# Side-chain choices in a minibinder for a papain-family domain

The target was a peptidase C1A papain C-terminal domain-containing protein from the malvids, a group of flowering plants. Its binding site ran across several strands and neighbouring loops, presenting small side chains, proline and aromatic rings, and exposed polar groups.

Target sequence: MQETCDTQINEVATISGYQMVPKNDEEALLKAVANQPVSVALEGYGRDFQLYDGGVFTGDCGNSLTHAVTIVGYGTSKKGLNYWLIKNSWGQRWGENGHMKIQRNVERQGGLCGIAMKASYPTA

The starting design was a 63-residue minibinder that laid its first helix along this surface.

Starting sequence: SREAILRAMRYTKKNEIIQYIILIEIYEEKPEEGEKDEIDIEQIKEDKKQAEKELAEIEELLQ

Here is the predicted structure of the unmutated complex.
Amino acid sequence: MQETCDTQINEVATISGYQMVPKNDEEALLKAVANQPVSVALEGYGRDFQLYDGGVFTGDCGNSLTHAVTIVGYGTSKKGLNYWLIKNSWGQRWGENGHMKIQRNVERQGGLCGIAMKASYPTA
Amino acid sequence: SREAILRAMRYTKKNEIIQYIILIEIYEEKPEEGEKDEIDIEQIKEDKKQAEKELAEIEELLQ
């Protein structure tokens, strides 16, 4: 632990170049995404995830974190399903022009596919 | 403006690097060798190095 009571400003934990979102807390994740895009890990090896082609994803998914994507927004579908909007890196032909709506606020502690288990965003 | 574009590129590159950091931390936290096979740690480390080089180039242009 460094001492910062003089003029030093670069030694606090949140100035390491990124800020971690509280683990397993989709409400904290929502607050973070409301202010900027957020990097997350999730289980991306599942067949349902890889074959996603539209709509709000509610398919089979575990929480074995194997892939990272960016949450760029959130919303609620016409049917009342809450979702995260993620941008993937598998090209525009995957999903909805390279994006996916994945169900938000599920009954799983880490969110669907583990999306709330390990989230961070860059700081200035 | 040119500066606004460079700042957006910087943020995007920082997010990319964070994603590599996340995946490396996940790899290091997995207790079972079988589960580690799902993450190509060598490729991620190489990609992180390249992204850090690109970030440094963007930072230089923003001075």
């Amino acid at each position: 632990m460094q001492e910062t009571c003089d003029t030093q400003i670069n030694e606090v934990a949140t100035i390491s170049g990124y800020q971690m979102v509280p683990k397993n807390d989709e409400e904290a994740l929502l607050k973070a995404v409301a202010n900027q895009p957020v990097s997350v890990a999730l289980e991306g090896y599942g067949r349902d995830f890889q074959l996603y082609d539209g709509g709000v994803f509610t398919g089979d998914c575990g929480n074995s974190l194997t892939h990272a994507v960016t949450i760029v927004g959130y919303g609620t579908s016409k049917k009342g399903l809450n979702y995260w909007l993620i941008k993937n890196s598998w090209g525009q032909r995957w999903g909805e022009n390279g994006h996916m709506k994945i169900q938000r606020n599920v009954e799983r502690q880490g969110g669907l596919c583990g999306i709330a288990m390990k989230a961070s965003y860059p700081t200035a | 403006s040119r500066e606004a574009i460079l700042r957006a590129m910087r943020y995007t590159k920082k997010n990319e690097i964070i994603q590599y950091i996340i995946l490396i931390e996940i790899y290091e936290e997995k207790p079972e060798e079988g589960e580690k096979d799902e993450i190509d740690i060598e490729q991620i480390k190489e990609d992180k190095k390249q992204a850090e080089k690109e970030l440094a180039e963007i930072e230089e242009l923003l001075q």

All structures and outcomes described here were computed, and none was measured in an experiment. Each variant was made from the best design so far and compared with it.

## 1. Y11→F/I18→Y

The double mutation Y11→F/I18→Y scored far below the starting design. Binder Y11 had rested against target Q36, P37 and P122 and hydrogen-bonded to the P37 backbone, while binder I18 had fitted among target Y18, S120, Y121 and P122. Phenylalanine lacks the hydroxyl for that bond, and tyrosine may have crowded the space isoleucine filled. The variant could not be placed reliably on the target, so both explanations remained tentative.

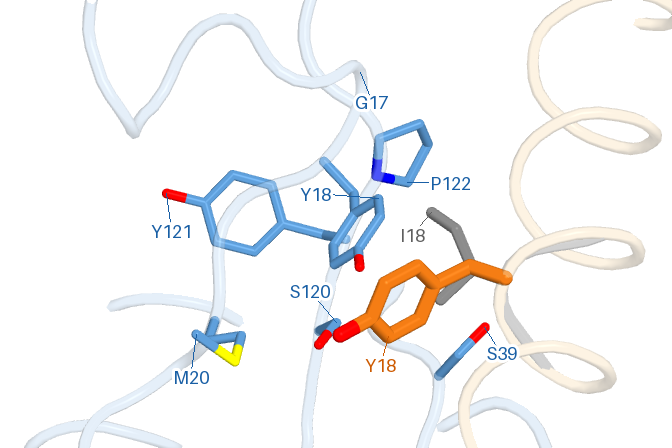
Binder I18→Y laid onto the earlier pose, with the old side chain gray, the new one orange, and target residues including Y18, Y121 and P122 blue. Here and below, any dashes link polar atoms that lie close in one sampled model; the discussion ignores those that don't recur across predictions.

## 2. N15→H

N15→H scored about level with the starting design. Binder N15 had hydrogen-bonded to target S39 through both side chain and backbone. Histidine kept a side-chain bond and added contact with target P37, V38 and Y121, but the backbone bond disappeared, as did the bond from binder Y11 to target P37. Gains and losses may have cancelled, and the mutation was not kept.

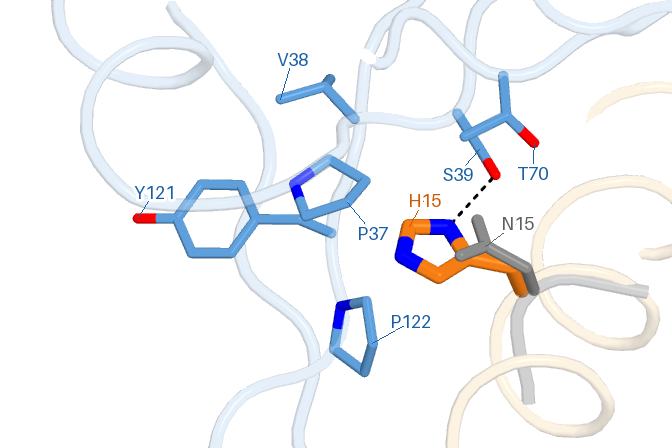
Binder N15→H beside target P37, V38, S39 and Y121.

## 3. I26→R/E29→P

I26→R/E29→P was predicted to impair binding severely. Near the end of the first helix, binder I26 had touched target L65 and K118, and binder E29 had formed a salt bridge with that lysine. Arginine instead hydrogen-bonded to target S64 and the L65 backbone, proline made no lasting contact, and the binder shifted. Proline lacks the amide hydrogen that helices use, so local distortion may have contributed.

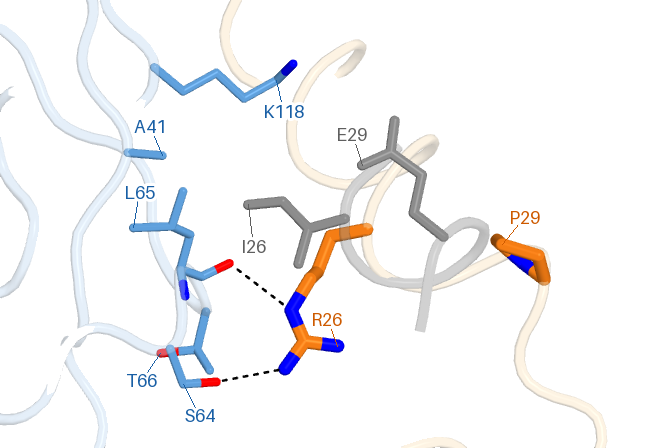
Binder I26→R/E29→P near target S64, L65 and K118.

## 4. Y11→M/Q19→F

With Y11→M/Q19→F, the binder scored far below the starting design. Binder Q19 had hydrogen-bonded to target S39, T70 and the V69 backbone. A phenyl ring cannot make those bonds, nor can methionine replace the bond from binder Y11 to target P37. No dependable bound structure emerged to show which loss mattered more.

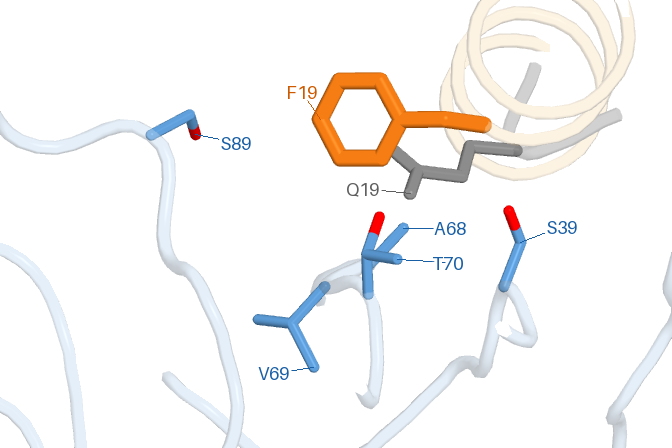
Binder Q19→F with target S39, A68, V69 and T70.

## 5. K14→Y/K30→H

The pair K14→Y/K30→H scored far below the starting design. Tyrosine leaned on target P122 as binder K14 had, while in the binder's loop histidine lost only a glancing contact with target S64 and L65. A few contacts vanished elsewhere, including the backbone bond from binder N15 to target S39, but these changes did not readily explain so large a drop.

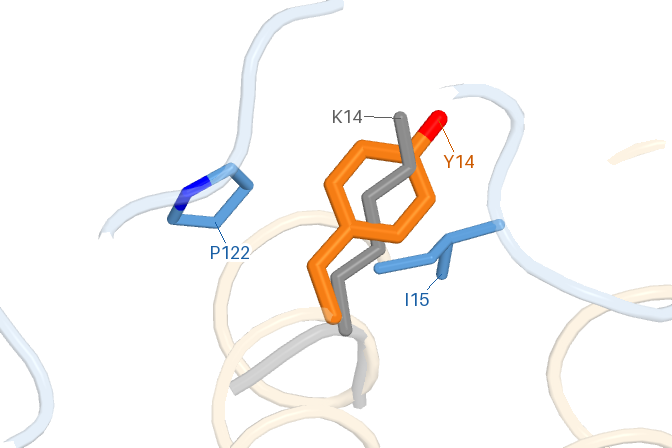
Binder K14→Y near target I15 and P122.

## 6. Y11→R/I22→V

Y11→R/I22→V was predicted to impair binding. Arginine kept none of the tyrosine's contacts around target P37, and the shorter valine reached target K118 but no longer S39. Binder Q19 also lost its hydrogen bond to that serine. Looser packing along the helix was a plausible cause, although the two mutations could not be judged separately.

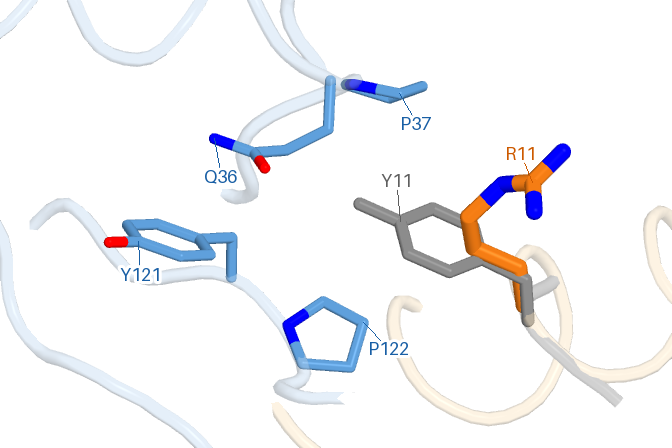
Binder Y11→R beside target Q36, P37 and P122.

## 7. Y11→V/N15→L

Y11→V/N15→L scored above the starting design and became the best design so far. Valine gave up the tyrosine's contacts. Leucine lost the asparagine's side-chain bond to target S39 but kept the backbone bond, and its packing extended beyond target P122 to P37, V38 and T70. Covering this largely nonpolar patch probably outweighed the losses, though leucine was not tested alone. Both mutations were carried forward.

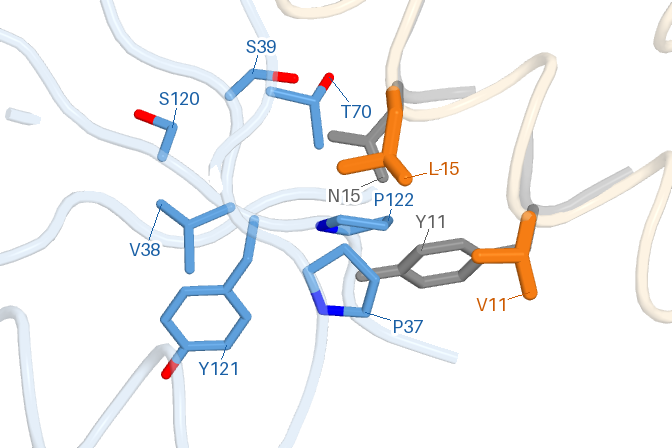
Binder Y11→V/N15→L with target P37, V38, T70 and P122.

## 8. D37→L

The single mutation D37→L was predicted to improve binding and was retained. In the binder's second helix, aspartate had made no lasting contact, whereas leucine settled against target Y45 and T66. Binder Y27 also came to touch target T66 and hydrogen-bond to its backbone. A nonpolar side chain suits an aromatic ring and a threonine methyl group, and this packing apparently outweighed losses such as the salt bridge from binder E29 to target K118.

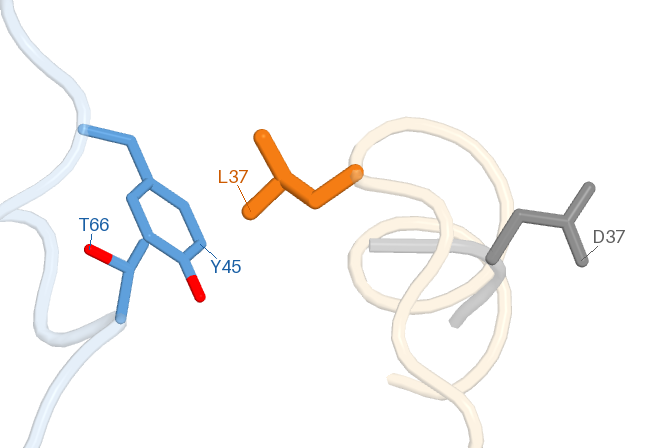
Binder D37→L beside target Y45 and T66.

## 9. E25→K/I39→T

E25→K/I39→T scored below the best design so far, now variant 8. Binder E25 had formed a salt bridge with target K118, but lysine brought a like charge and only grazed that residue. In a binder loop, threonine lost the isoleucine's faint contact with target Y45, and binder Y27 also let go of target T66. Charge reversal was a likely contributor, though it was not isolated.

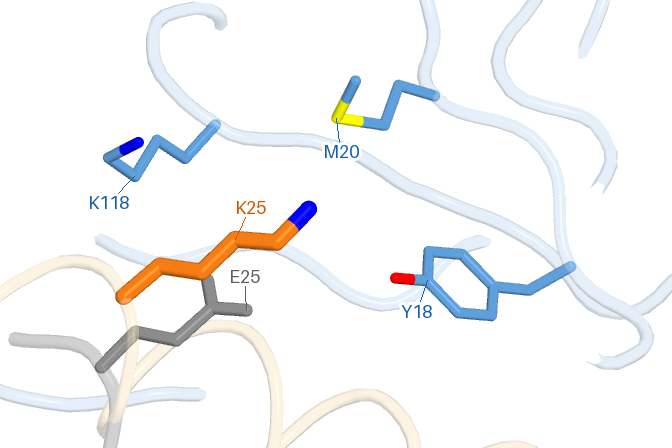
Binder E25→K near target Y18, M20 and K118.

## 10. E25→F

E25→F was predicted to impair binding. Phenylalanine still lay against target K118 but could not pair with its charge, and binder I22 lost contact with the same lysine. Nonpolar contact thus seemed a poor substitute for the salt bridge.

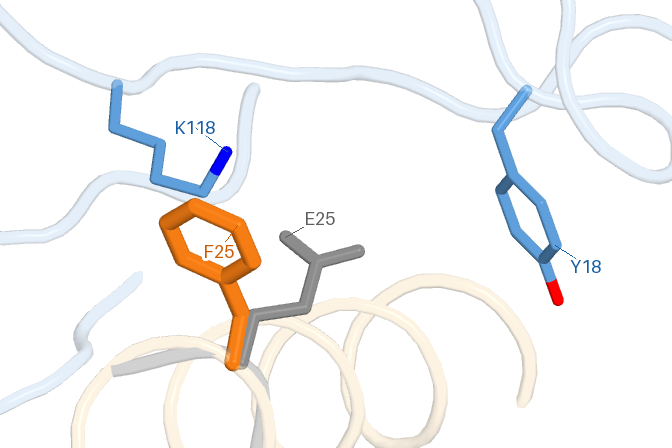
Binder E25→F near target Y18 and K118.

## 11. E25→D

E25→D left predicted binding essentially unchanged. The shorter aspartate lost the glutamate's packing against target K118 but preserved the salt bridge. Together with the lysine and phenylalanine variants, this suggested that negative charge mattered more here than length. Glutamate stayed in the design.

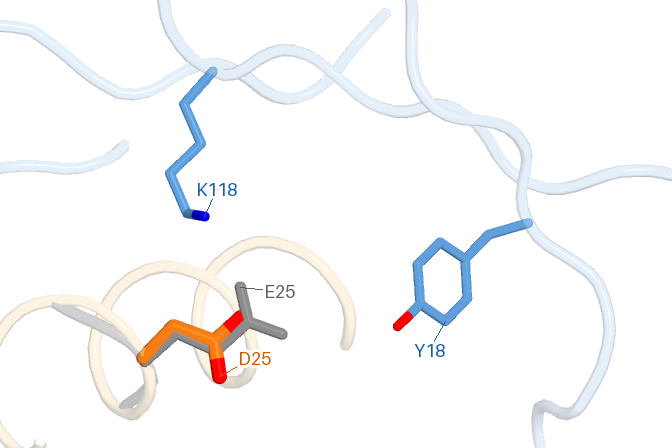
Binder E25→D near target Y18 and K118.

## 12. Q19→E

The Q19→E variant scored on a par with the best design so far and was not adopted. Glutamate, close to glutamine in shape, kept contact with target A68 and V69 and the hydrogen bond to T70, adding a bond to the T70 backbone. These polar partners may have offset the cost of bringing a charge into the interface.

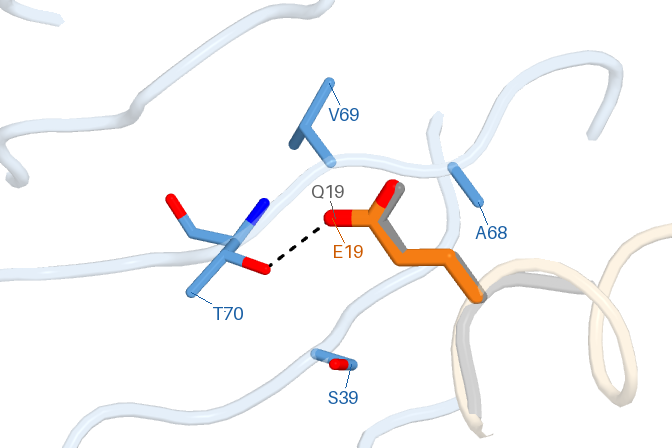
Binder Q19→E with target A68, V69 and T70.

## 13. L23→F

L23→F scored far below the best design so far. Like leucine, phenylalanine reached from the first helix to target H67 and A68, so the contacts alone did not account for the result. The larger, rigid ring may have fitted this surface poorly.

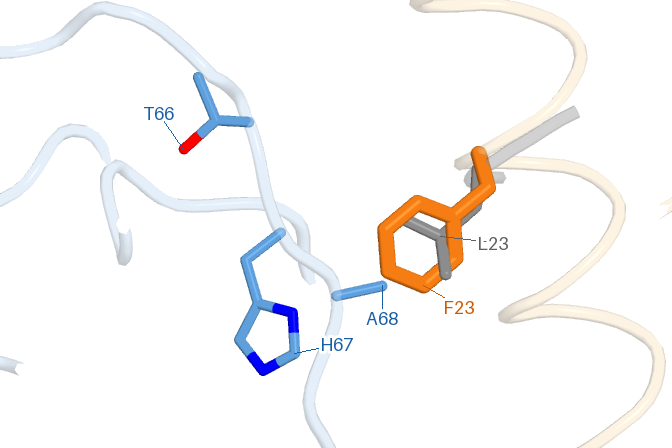
Binder L23→F beside target T66, H67 and A68.

## 14. L23→S

L23→S was predicted to impair binding greatly. Serine lost the leucine's contact with target H67 and only brushed A68, probably leaving that surface poorly covered. Since larger and smaller replacements both fared badly, the position appeared to need a close match in size and shape.

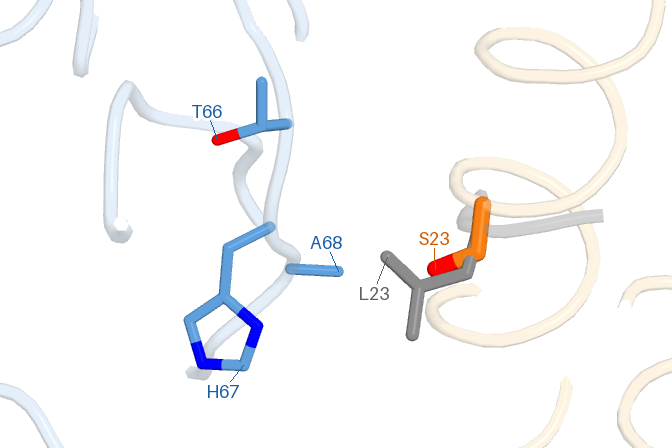
Binder L23→S beside target T66, H67 and A68.

## 15. V11→Y/I22→M

The combination V11→Y/I22→M scored above variant 8, and both mutations were carried forward. Tyrosine regained its contacts with target Q36, P37 and P122, including the bond to the P37 backbone. Methionine kept the isoleucine's contacts with target S39, V40 and K118 while trading A41 for A119 and S120, and binder Q19 again hydrogen-bonded to target S39. The flexible, unbranched methionine may have followed the strands more closely, but either mutation could have supplied the gain.

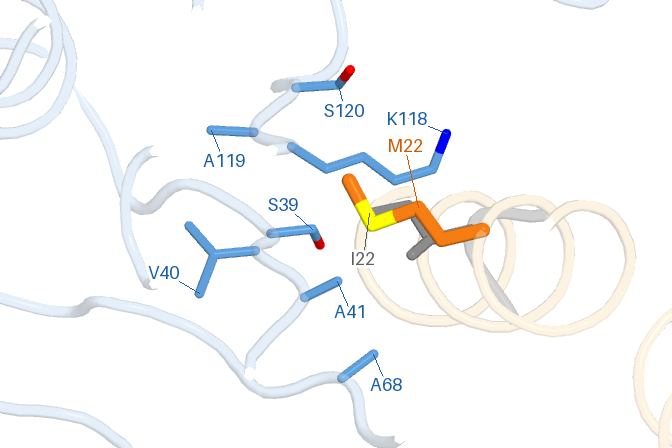
Binder I22→M among target S39, V40, K118, A119 and S120.

## 16. Y27→F

Y27→F scored about the same as the best design so far, now variant 15. Removing the hydroxyl removed a hydrogen bond to the backbone of target T66, but the ring stayed against that residue. The bond apparently added little, perhaps because water could replace it. The design kept tyrosine.

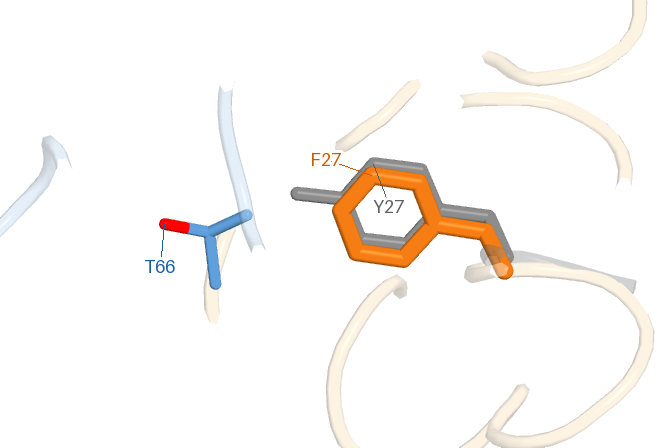
Binder Y27→F beside target T66.

## 17. I18→V/L23→A

I18→V/L23→A was predicted to impair binding sharply. Binder I18 had spanned target Y18, S39, Y121 and P122, of which valine reached only the proline. Alanine lost the leucine's hold on target H67 and A68. Both mutations removed nonpolar bulk, but the earlier serine result suggested that shortening binder L23 might alone explain much of the drop.

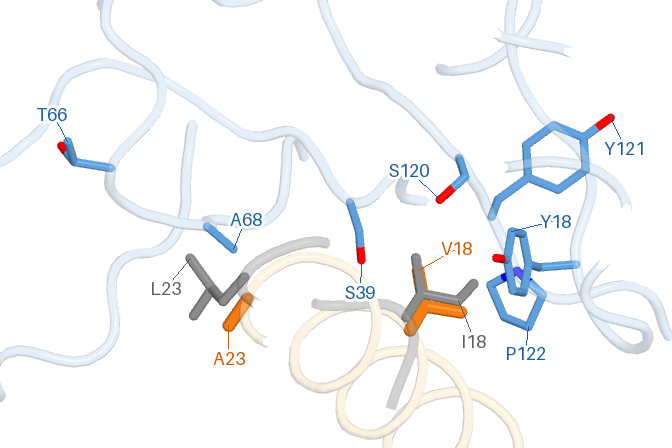
Binder I18→V/L23→A with target Y18, A68, Y121 and P122.

## 18. M22→Q/L23→Y

M22→Q/L23→Y scored far below the best design so far. Glutamine hydrogen-bonded to target S39 and the K118 backbone but lacked the methionine's contacts with target V40, A119 and S120. Tyrosine kept the leucine's partners, adding bonds to target H67 and the A68 backbone. Meanwhile, binder L15 and Q19 lost their bonds to target S39. Polar groups must shed water to enter an interface, and the new bonds may not have repaid that cost and the disturbed fit.

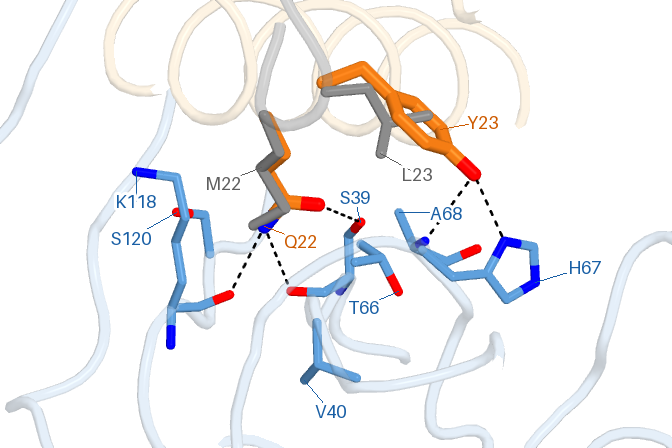
Binder M22→Q/L23→Y with target S39, H67, A68 and K118.

## 19. Y11→L/L15→A

Y11→L/L15→A was predicted to impair binding by a wide margin. Leucine at binder position 11 touched only target P37, without a hydrogen bond. Alanine kept the backbone bond to target S39 but lost the packing against target P37, V38, S39 and P122, and binder Q19 lost its bonds to target S39 and V69. Shrinking side chains on adjacent turns probably loosened this stretch of helix.

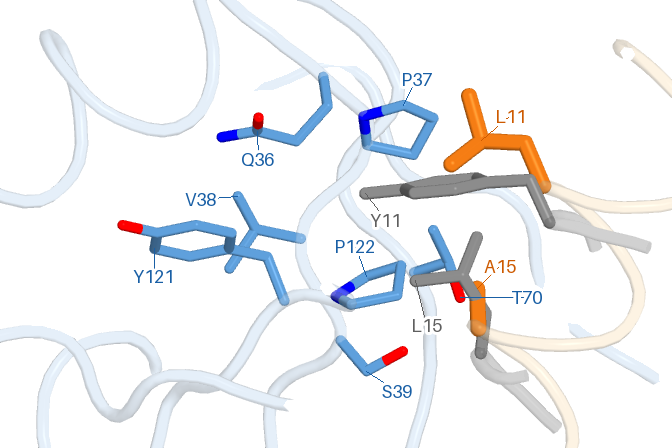
Binder Y11→L/L15→A with target P37, V38, S39 and P122.

## What the target favored

The best design overall was variant 15, which scored far above the starting design. It carried N15→L/I22→M/D37→L, with binder position 11 returned to tyrosine.

Final sequence: SREAILRAMRYTKKLEIIQYIMLIEIYEEKPEEGEKLEIDIEQIKEDKKQAEKELAEIEELLQ

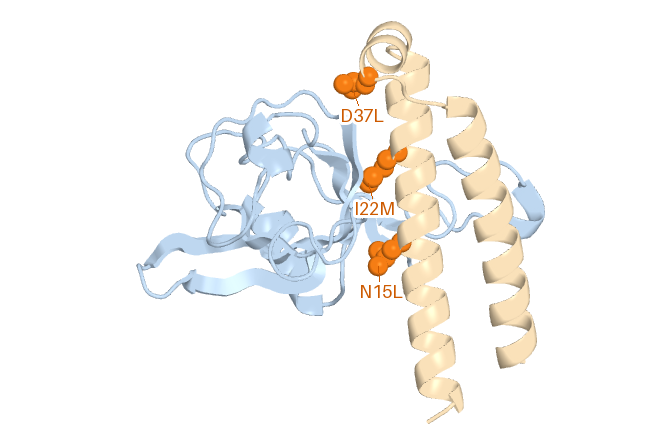
The final complex, with the target pale blue, the binder pale orange, and side chains that differ from the start as orange spheres.

The predictions favored a helix with a closely fitted nonpolar face. Binder L15 covered target P37, V38 and P122, binder I18 lay against target Y18 and Y121, and binder M22 spanned the strands bearing target V40 and A119. Binder Y11 added a ring and a hydrogen bond at target P37, although one improved variant lacked it. These preferences rested mainly on paired mutations. Single mutations gave firmer support for leucine at binder position 23, against target H67 and A68, and at binder position 37, against target Y45 and T66.

Among polar contacts, the predictions favored glutamate or aspartate at binder position 25, facing target K118, and accepted glutamine or glutamate at binder position 19, bonded to target T70. At binder position 27, a ring without a hydroxyl sufficed.

The predictions argued against aromatic or small residues at binder position 23, against removing the negative charge at position 25 and, less directly, against shrinking the nonpolar face or placing proline in the helix. Extra hydrogen bonds were no assurance of better predicted binding.